# Substitutions in a nanobody against a clostridial YokE-like PH domain protein

The target was a YokE-like PH domain-containing protein from Clostridia, possibly a single domain of it, and the binder was a 121-residue nanobody. No binding was measured: every structure and outcome here is a computed prediction.

Target sequence: MDFAMSVLKEDENILASLKCNLKSFIDFTIVDENGVLLVTDTRVLFCKYIGRNLSVVHNFDYKLITSFNLKEDDDKNKYIIFKYNGDRVKITNIQSGDILKVCEVISNKQRVL

Starting nanobody: QVQLVESGGGLVQAGGSLRLSCAASGYLFNIFAFGWFRQAPGKEREGVAAMSSSGGSTLYADSVKGRFTISRDKGKNTVYLQMDSLKPEDTATYYCAAFDDSDSSKDFVHWGQGTQVTVSS

Residues are numbered sequentially along each chain, without an antibody numbering scheme.

In the starting design, the nanobody's Phe32 (CDR1) and Phe99 (CDR3) lay against the target's Phe25 and Ile30. Framework Phe37 and the CDR2 residues Ala50 and Leu59 gathered around the target's Phe28. The rest was largely polar: the binder's Ser52 and Ser54 hydrogen-bonded to target Asp87, while its Asn30 and Asp101 engaged target Arg88. Binder Asp103 sat near the like-charged Asp74 of the target.

## Trial 1: Ala50Asn

Ala50, in CDR2, rested against the target's Phe25 and Phe28. With asparagine there, the design ranked lower than the start, which was retained. Asn50 kept those contacts and hydrogen-bonded to the backbone of target Asp27, but the pose shifted and the binder's Phe32 left target Phe25 and Ile30. A larger, polar side chain probably fitted poorly beside the aromatic rings.

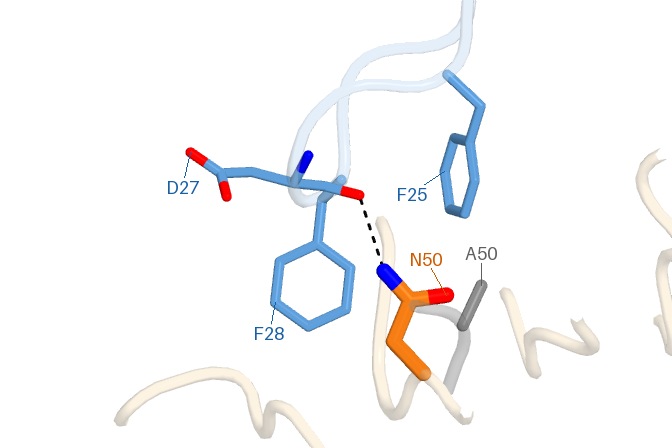
Ala50Asn beside target Phe25, Asp27 and Phe28, with the old side chain in gray, the new one in orange and target residues in blue. Only one of the repeated predictions is pictured each time, with dashes for its possible hydrogen bonds; the discussion ignores those that don't recur across predictions.

## Trial 2: Ser54Gly

Ser54, in CDR2, touched the target's Gly86–Asp87 loop and hydrogen-bonded to Asp87 through side chain and backbone. The glycine variant was predicted to bind better and became the best design so far. Its backbone bond survived, the binder's Gly55 added another to Asp87, and Ala33 reached target Phe25. Glycine's flexibility may have helped the backbone settle against the loop.

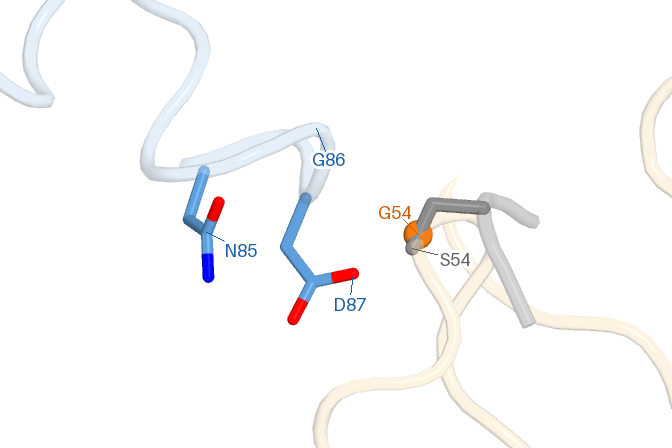
Ser54Gly beside target Asn85, Gly86 and Asp87.

## Trial 3: Asp101Arg and Asp107Ser

In CDR3, Asp101 formed a salt bridge with target Arg88 and contacted Lys90, while Asp107 paired with target Lys23 and touched Ile30. The double substitution was predicted to be severely damaging and was dropped. The variant could not be placed reliably on the target. Removing both acids and adding an arginine beside basic residues plausibly caused repulsion, though neither change was isolated.

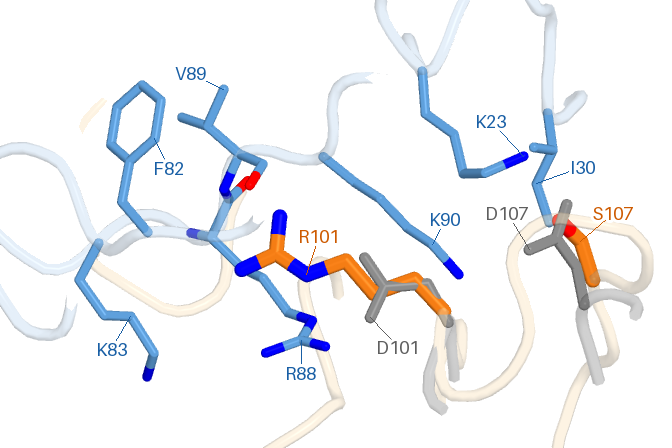
Asp101Arg and Asp107Ser laid onto the earlier pose, near target Lys23, Ile30, Arg88 and Lys90.

## Trial 4: Gly54Leu

Gly54 held target Asp87 through a backbone hydrogen bond. Leucine underperformed in silico, so glycine stayed. Leu54 lay against target Leu22 and Val89 instead, and the bonds to Asp87 from binder positions 52, 54 and 55 disappeared. The hydrophobic side chain seems to have drawn CDR2 away from its polar partner.

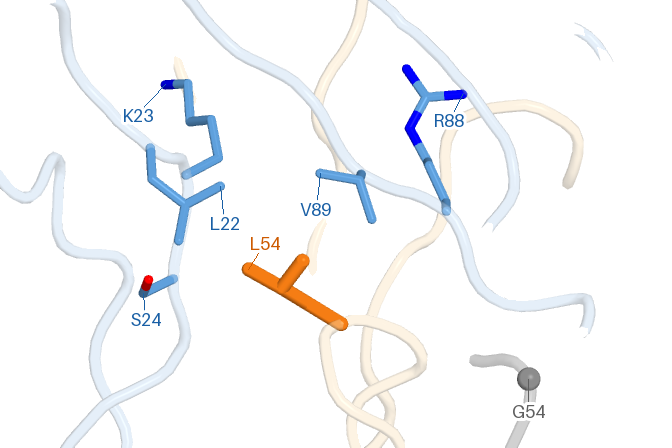
Gly54Leu near target Leu22, Arg88 and Val89, with the old binder laid onto the new pose.

## Trial 5: Leu59Ala and Ser102Gln

Leu59, in CDR2, covered target Phe25, Asp27 and Phe28, whereas Ser102, in CDR3, only grazed Lys90. By the model, the variant was far less likely to bind, and it was discarded. No dependable pose emerged. Uncovering the aromatic patch is a plausible cause, but the glutamine may also have contributed.

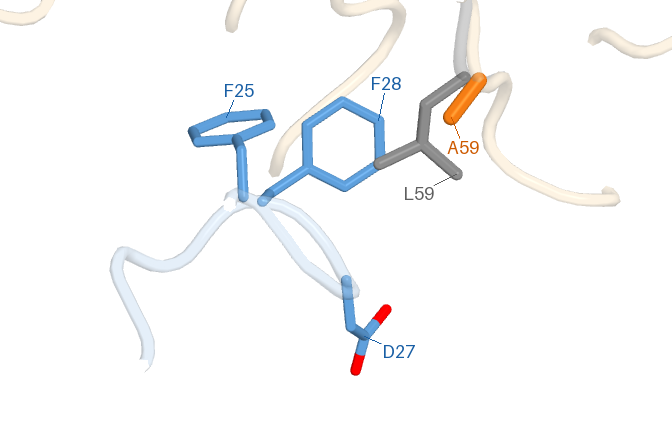
Leu59Ala laid onto the earlier pose, beside target Phe25, Asp27 and Phe28.

## Trial 6: Phe29Asp and Asn30Ser

In CDR1, Phe29 brushed the target's Lys83 and Arg88, and Asn30 lay against Arg88 and hydrogen-bonded to it. The pair ranked higher and was carried forward. Asp29 made a backbone hydrogen bond to Arg88, Ser30 kept only faint contact with it, and the binder's Ser105 bonded to target Asp75. Replacing an underused aromatic ring near basic residues may have helped, but the two effects could not be separated.

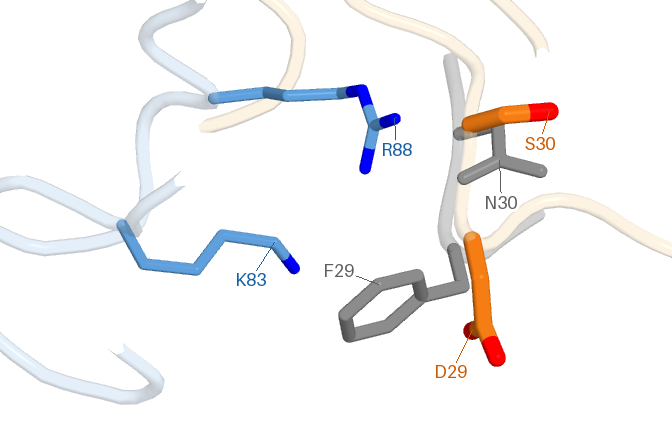
Phe29Asp and Asn30Ser beside target Lys83 and Arg88.

## Trial 7: Lys106Arg

Lys106, in CDR3, had no lasting contact with the target. Arginine was predicted to be tolerated, without benefit, and was not adopted. It found no steady partner either, as might be expected of a swap that preserved charge.

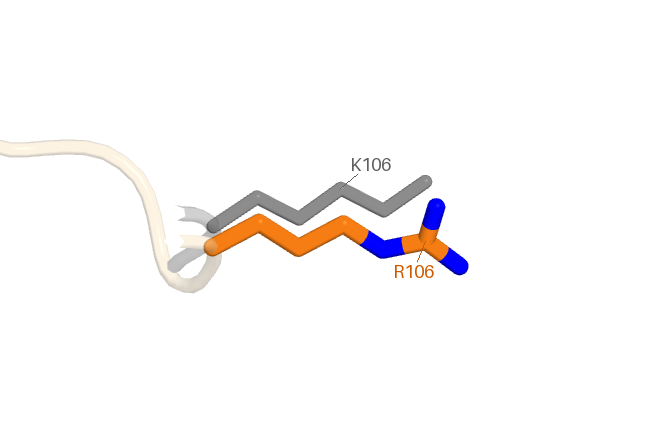
Lys106Arg, with no target residue close enough to be drawn.

## Trial 8: Ser104Asp

Ser104, in CDR3, skimmed target Asp73, Asp74 and Lys90. The aspartate variant ranked about level, leaving the best design so far unchanged. Asp104 only grazed Asp73, probably too loosely for the added charge to matter.

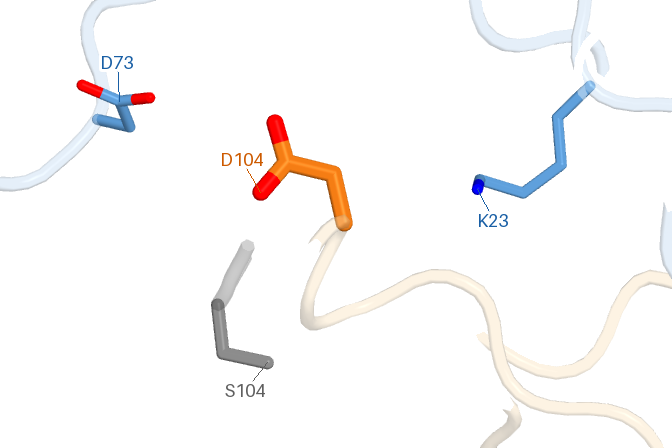
Ser104Asp near target Lys23 and Asp73, with the old binder laid onto the new pose.

## Trial 9: Asp103Asn

Asp103, in CDR3, by now formed a salt bridge with target Lys71 and a hydrogen bond with Tyr79. Asparagine made little difference to predicted binding, and aspartate remained. Asn103 lost both interactions and merely brushed target Asp74 and Lys90, suggesting that those bonds contributed little overall.

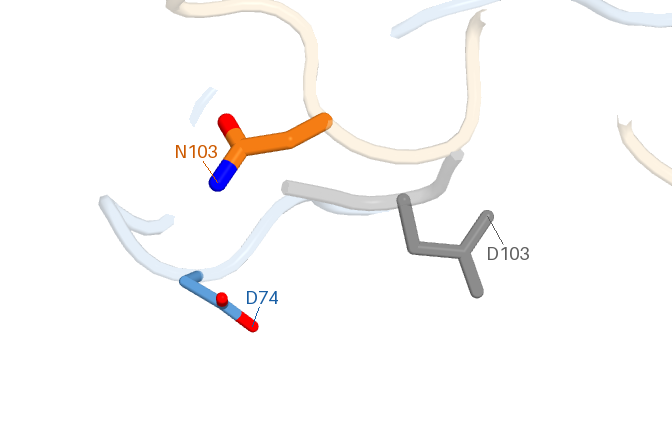
Asp103Asn near target Asp74, with the old binder laid onto the new pose.

## Trial 10: Ser53Asp, Ser57Lys, Leu59Phe and Phe99Asp

In CDR2, Ser53 and Ser57 lay at the fringe of the target's Asp87 loop. Leu59 and CDR3's Phe99 both contacted target Phe25, along with Phe28 and Ile30 respectively. The combination was predicted to bind worse and was set aside.

Asp53 paired with target Lys83, Lys57 hydrogen-bonded to Ser24 and the Phe25 backbone, and Phe59 stayed on the aromatic patch. Asp99 paired with target Lys23 but left Phe25. Placing a charge at this hydrophobic spot may have outweighed the new bonds, although any of the substitutions could share responsibility.

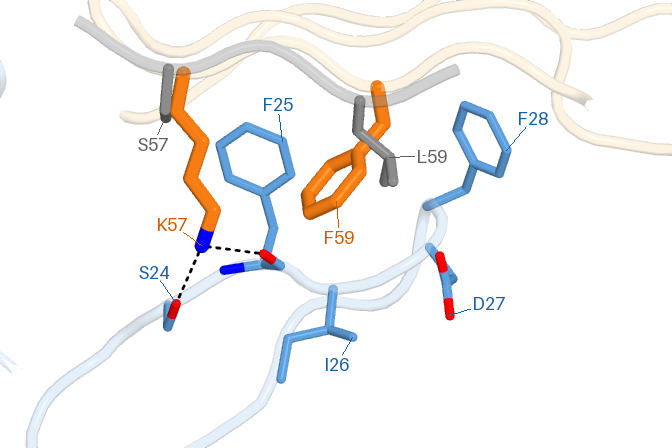
Leu59Phe and Ser57Lys beside target residues Ser24 to Phe28.

## Trial 11: Phe32Tyr, Phe99Leu, Asp101Glu and Asp103Gly

The binder's Phe32 and Phe99 shared target Phe25 and Ile30, with Phe32 also reaching Lys23 and Arg88. Asp101 paired with target Arg88, and Asp103 with Lys71. This variant ranked far lower and was not kept.

Tyr32 and Leu99 still met Phe25 and Ile30, but Glu101 switched to target Lys23 and Lys90, and Gly103 had no steady partner. The pose moved, separating the binder's Phe37 from target Phe28 and Ala50 from Phe25. Individually conservative changes, joined by a flexible glycine, may together have unsettled the fit.

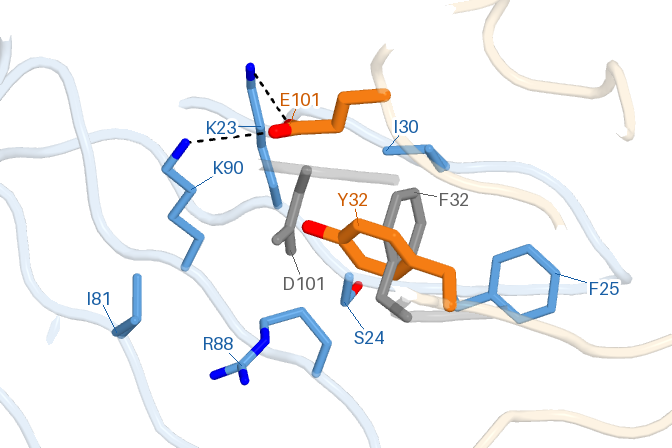
Phe32Tyr and Asp101Glu near target Lys23, Phe25, Ile30, Arg88 and Lys90.

## Trial 12: Ala33Val

Ala33, in CDR1, had no steady target contact at this stage. Valine outperformed it in silico, giving a new best design so far. Val33 reached the target's Phe25, so the slightly larger hydrophobic side chain probably filled a gap beside the ring.

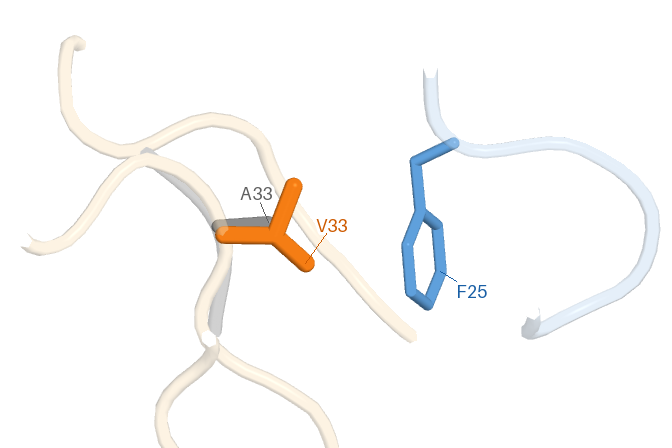
Ala33Val beside target Phe25.

## Trial 13: Phe99Leu

Phe99, in CDR3, lay across target Phe25 and Ile30. Leucine, this time alone, was predicted to bind worse, and phenylalanine was retained. Leu99 kept Ile30 but lost Phe25, and the binder's Phe37 came off target Phe28. The broad aromatic ring apparently spanned this patch better than an aliphatic chain.

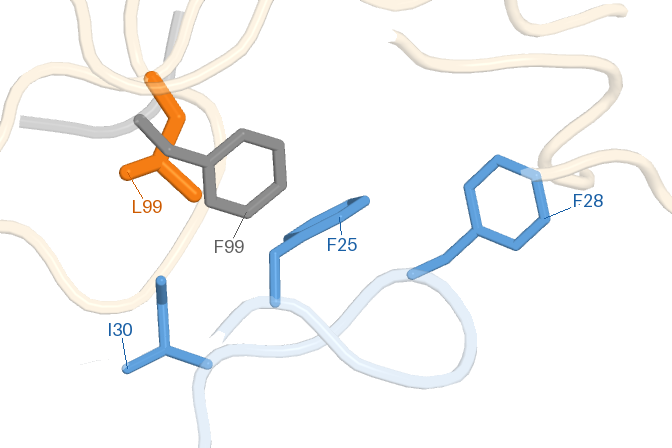
Phe99Leu beside target Phe25, Phe28 and Ile30.

## Trial 14: Ser52His, Ser53Ala, Asp101Leu and Ser105Ile

In CDR2, Ser52 hydrogen-bonded to target Asp87 and Ser53 to the Arg88 backbone. In CDR3, Asp101 sat among target Lys23, Arg88 and Lys90, forming a salt bridge with Arg88, and Ser105 bonded to Asp75. The set was predicted to be advantageous and became the best design so far.

His52 and Ala53 made only light contact. Leu101 nestled among target Lys23, Ile30, Arg88 and Lys90, with a backbone bond to Arg88, while Ile105 lay against Asp73, Tyr79 and Thr92. Lysine and arginine have long nonpolar stems, so hydrophobic contact may have more than replaced the lost polar bonds. The gain belonged to the set as a whole.

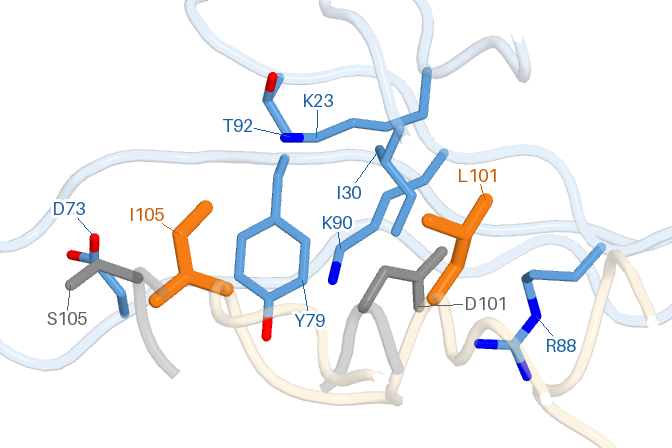
Asp101Leu and Ser105Ile among target Lys23, Ile30, Asp73, Tyr79, Arg88, Lys90 and Thr92.

## Trial 15: Ser102Asn

Ser102, in CDR3, now made a backbone hydrogen bond to target Lys90. The asparagine variant was less likely to bind, by the model, and serine stayed. The backbone bond persisted, and although the binder's Asp29 lost its salt bridge to target Lys83, the contacts offered no clear explanation.

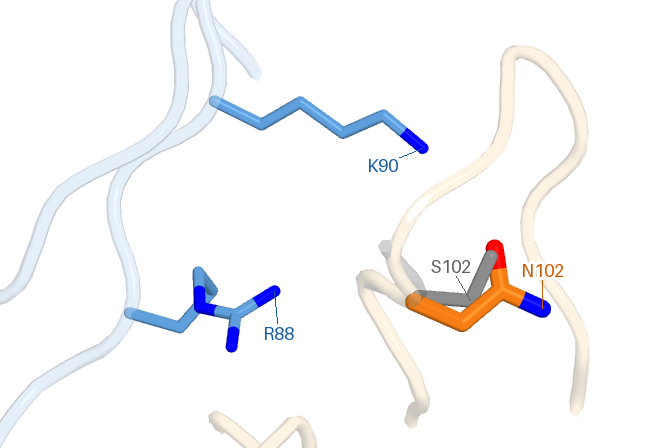
Ser102Asn beside target Arg88 and Lys90.

## Trial 16: Gly54His

Gly54 still bonded to target Asp87 through its backbone. Histidine ranked about the same and was not taken forward. His54 preserved that bond and added hydrogen bonds to Asp87 and the Gly86 backbone. Unlike leucine earlier, it stayed on the loop, suggesting that bulk was acceptable here if the Asp87 contact survived.

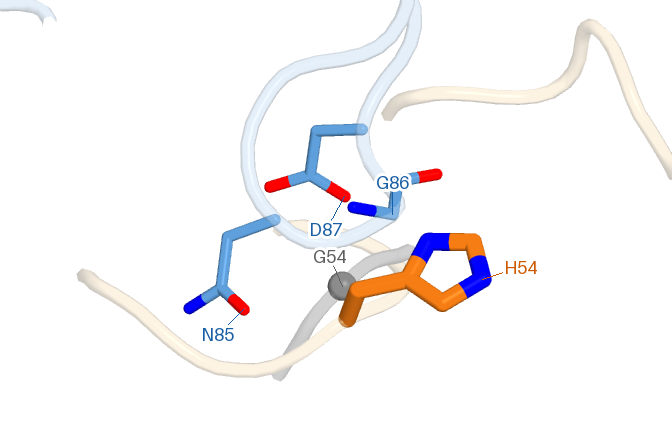
Gly54His beside target Asn85, Gly86 and Asp87.

## Trial 17: Ser30Asp

Ser30, in CDR1, made only glancing contact with target Arg88. Aspartate underperformed in silico and was dropped. Asp30 formed a salt bridge with Arg88, but the binder's Asp103 lost its own and turned to target Lys71, while Asp29 released Lys83. The extra acid may have competed for partners that were already occupied.

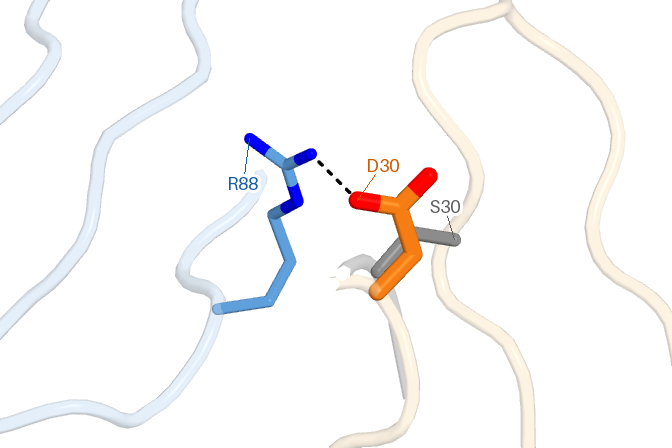
Ser30Asp beside target Arg88.

## Trial 18: Leu101Ser

Leu101, in CDR3, filled the space between target Lys23, Ile30, Arg88 and Lys90. The serine variant was predicted to bind far worse, so leucine remained. Ser101 hydrogen-bonded to Arg88 and Lys90 but lost the close nonpolar fit, and the binder's Phe32 left target Ser24 and Phe25. This single substitution suggested that filling the space mattered more than hydrogen bonding within it.

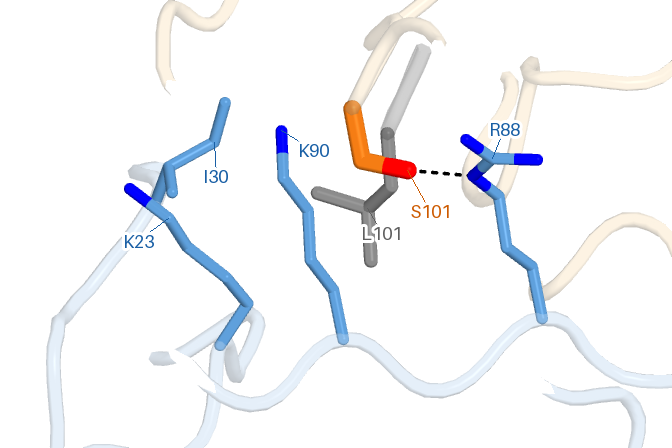
Leu101Ser among target Lys23, Ile30, Arg88 and Lys90.

## Trial 19: Asp29Ser

Asp29, in CDR1, formed salt bridges with target Lys83 and Arg88 and a backbone hydrogen bond to Lys83. Serine was predicted to be tolerated, with no gain, and aspartate was kept. Ser29 retained only the backbone bond, implying that the charge was largely dispensable.

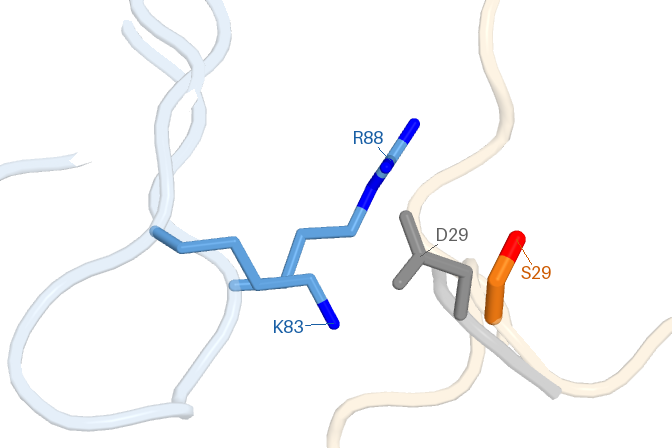
Asp29Ser beside target Lys83 and Arg88.

## The final design and what the target wants

The best design overall came from trial 14 and carried Phe29Asp, Asn30Ser, Ala33Val, Ser52His, Ser53Ala, Ser54Gly, Asp101Leu and Ser105Ile. It ranked far higher than the start, with a confidently predicted interface.

Final nanobody: QVQLVESGGGLVQAGGSLRLSCAASGYLDSIFVFGWFRQAPGKEREGVAAMHAGGGSTLYADSVKGRFTISRDKGKNTVYLQMDSLKPEDTATYYCAAFDLSDSIKDFVHWGQGTQVTVSS

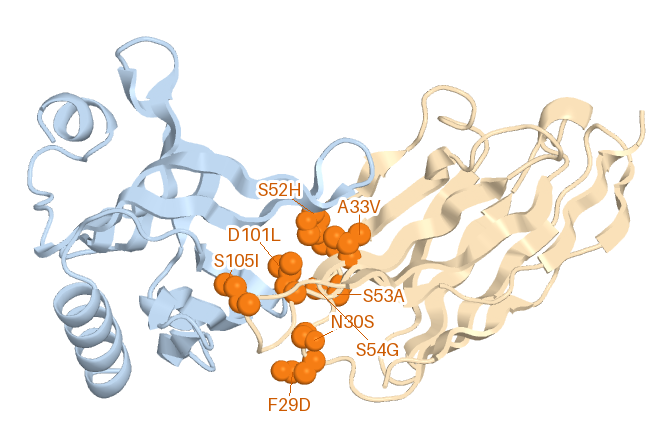
The final complex, with the target in pale blue, the binder in pale orange and side chains that differ from the start as orange spheres.

The predictions favored hydrophobic cover over the target's Phe25, Phe28 and Ile30, supplied by the binder's Phe32, Val33, Phe37, Ala50, Leu59 and Phe99. Single substitutions supported valine at 33, a small nonpolar residue at 50 and an aromatic ring at 99. They also strongly favored leucine over serine at 101, where the target's Ile30, Lys23, Arg88 and Lys90 offered room for a nonpolar side chain. Ile105 extended the contact to target Tyr79 and Thr92, though it was never tested alone.

Around this core, the favored design used its backbone to hydrogen-bond to target Asp87 and Lys90, with glycine or histidine suiting position 54 and serine suiting 102. Binder Asp107 paired with target Lys23 and Lys90, but its individual worth remained unresolved, and the charges at 29 and 103 appeared optional when tested. The predictions argued against shrinking Phe99 or Leu101, placing asparagine at 50 or 102 or leucine at 54, and adding an acid at 30 simply because the target's Arg88 was within reach.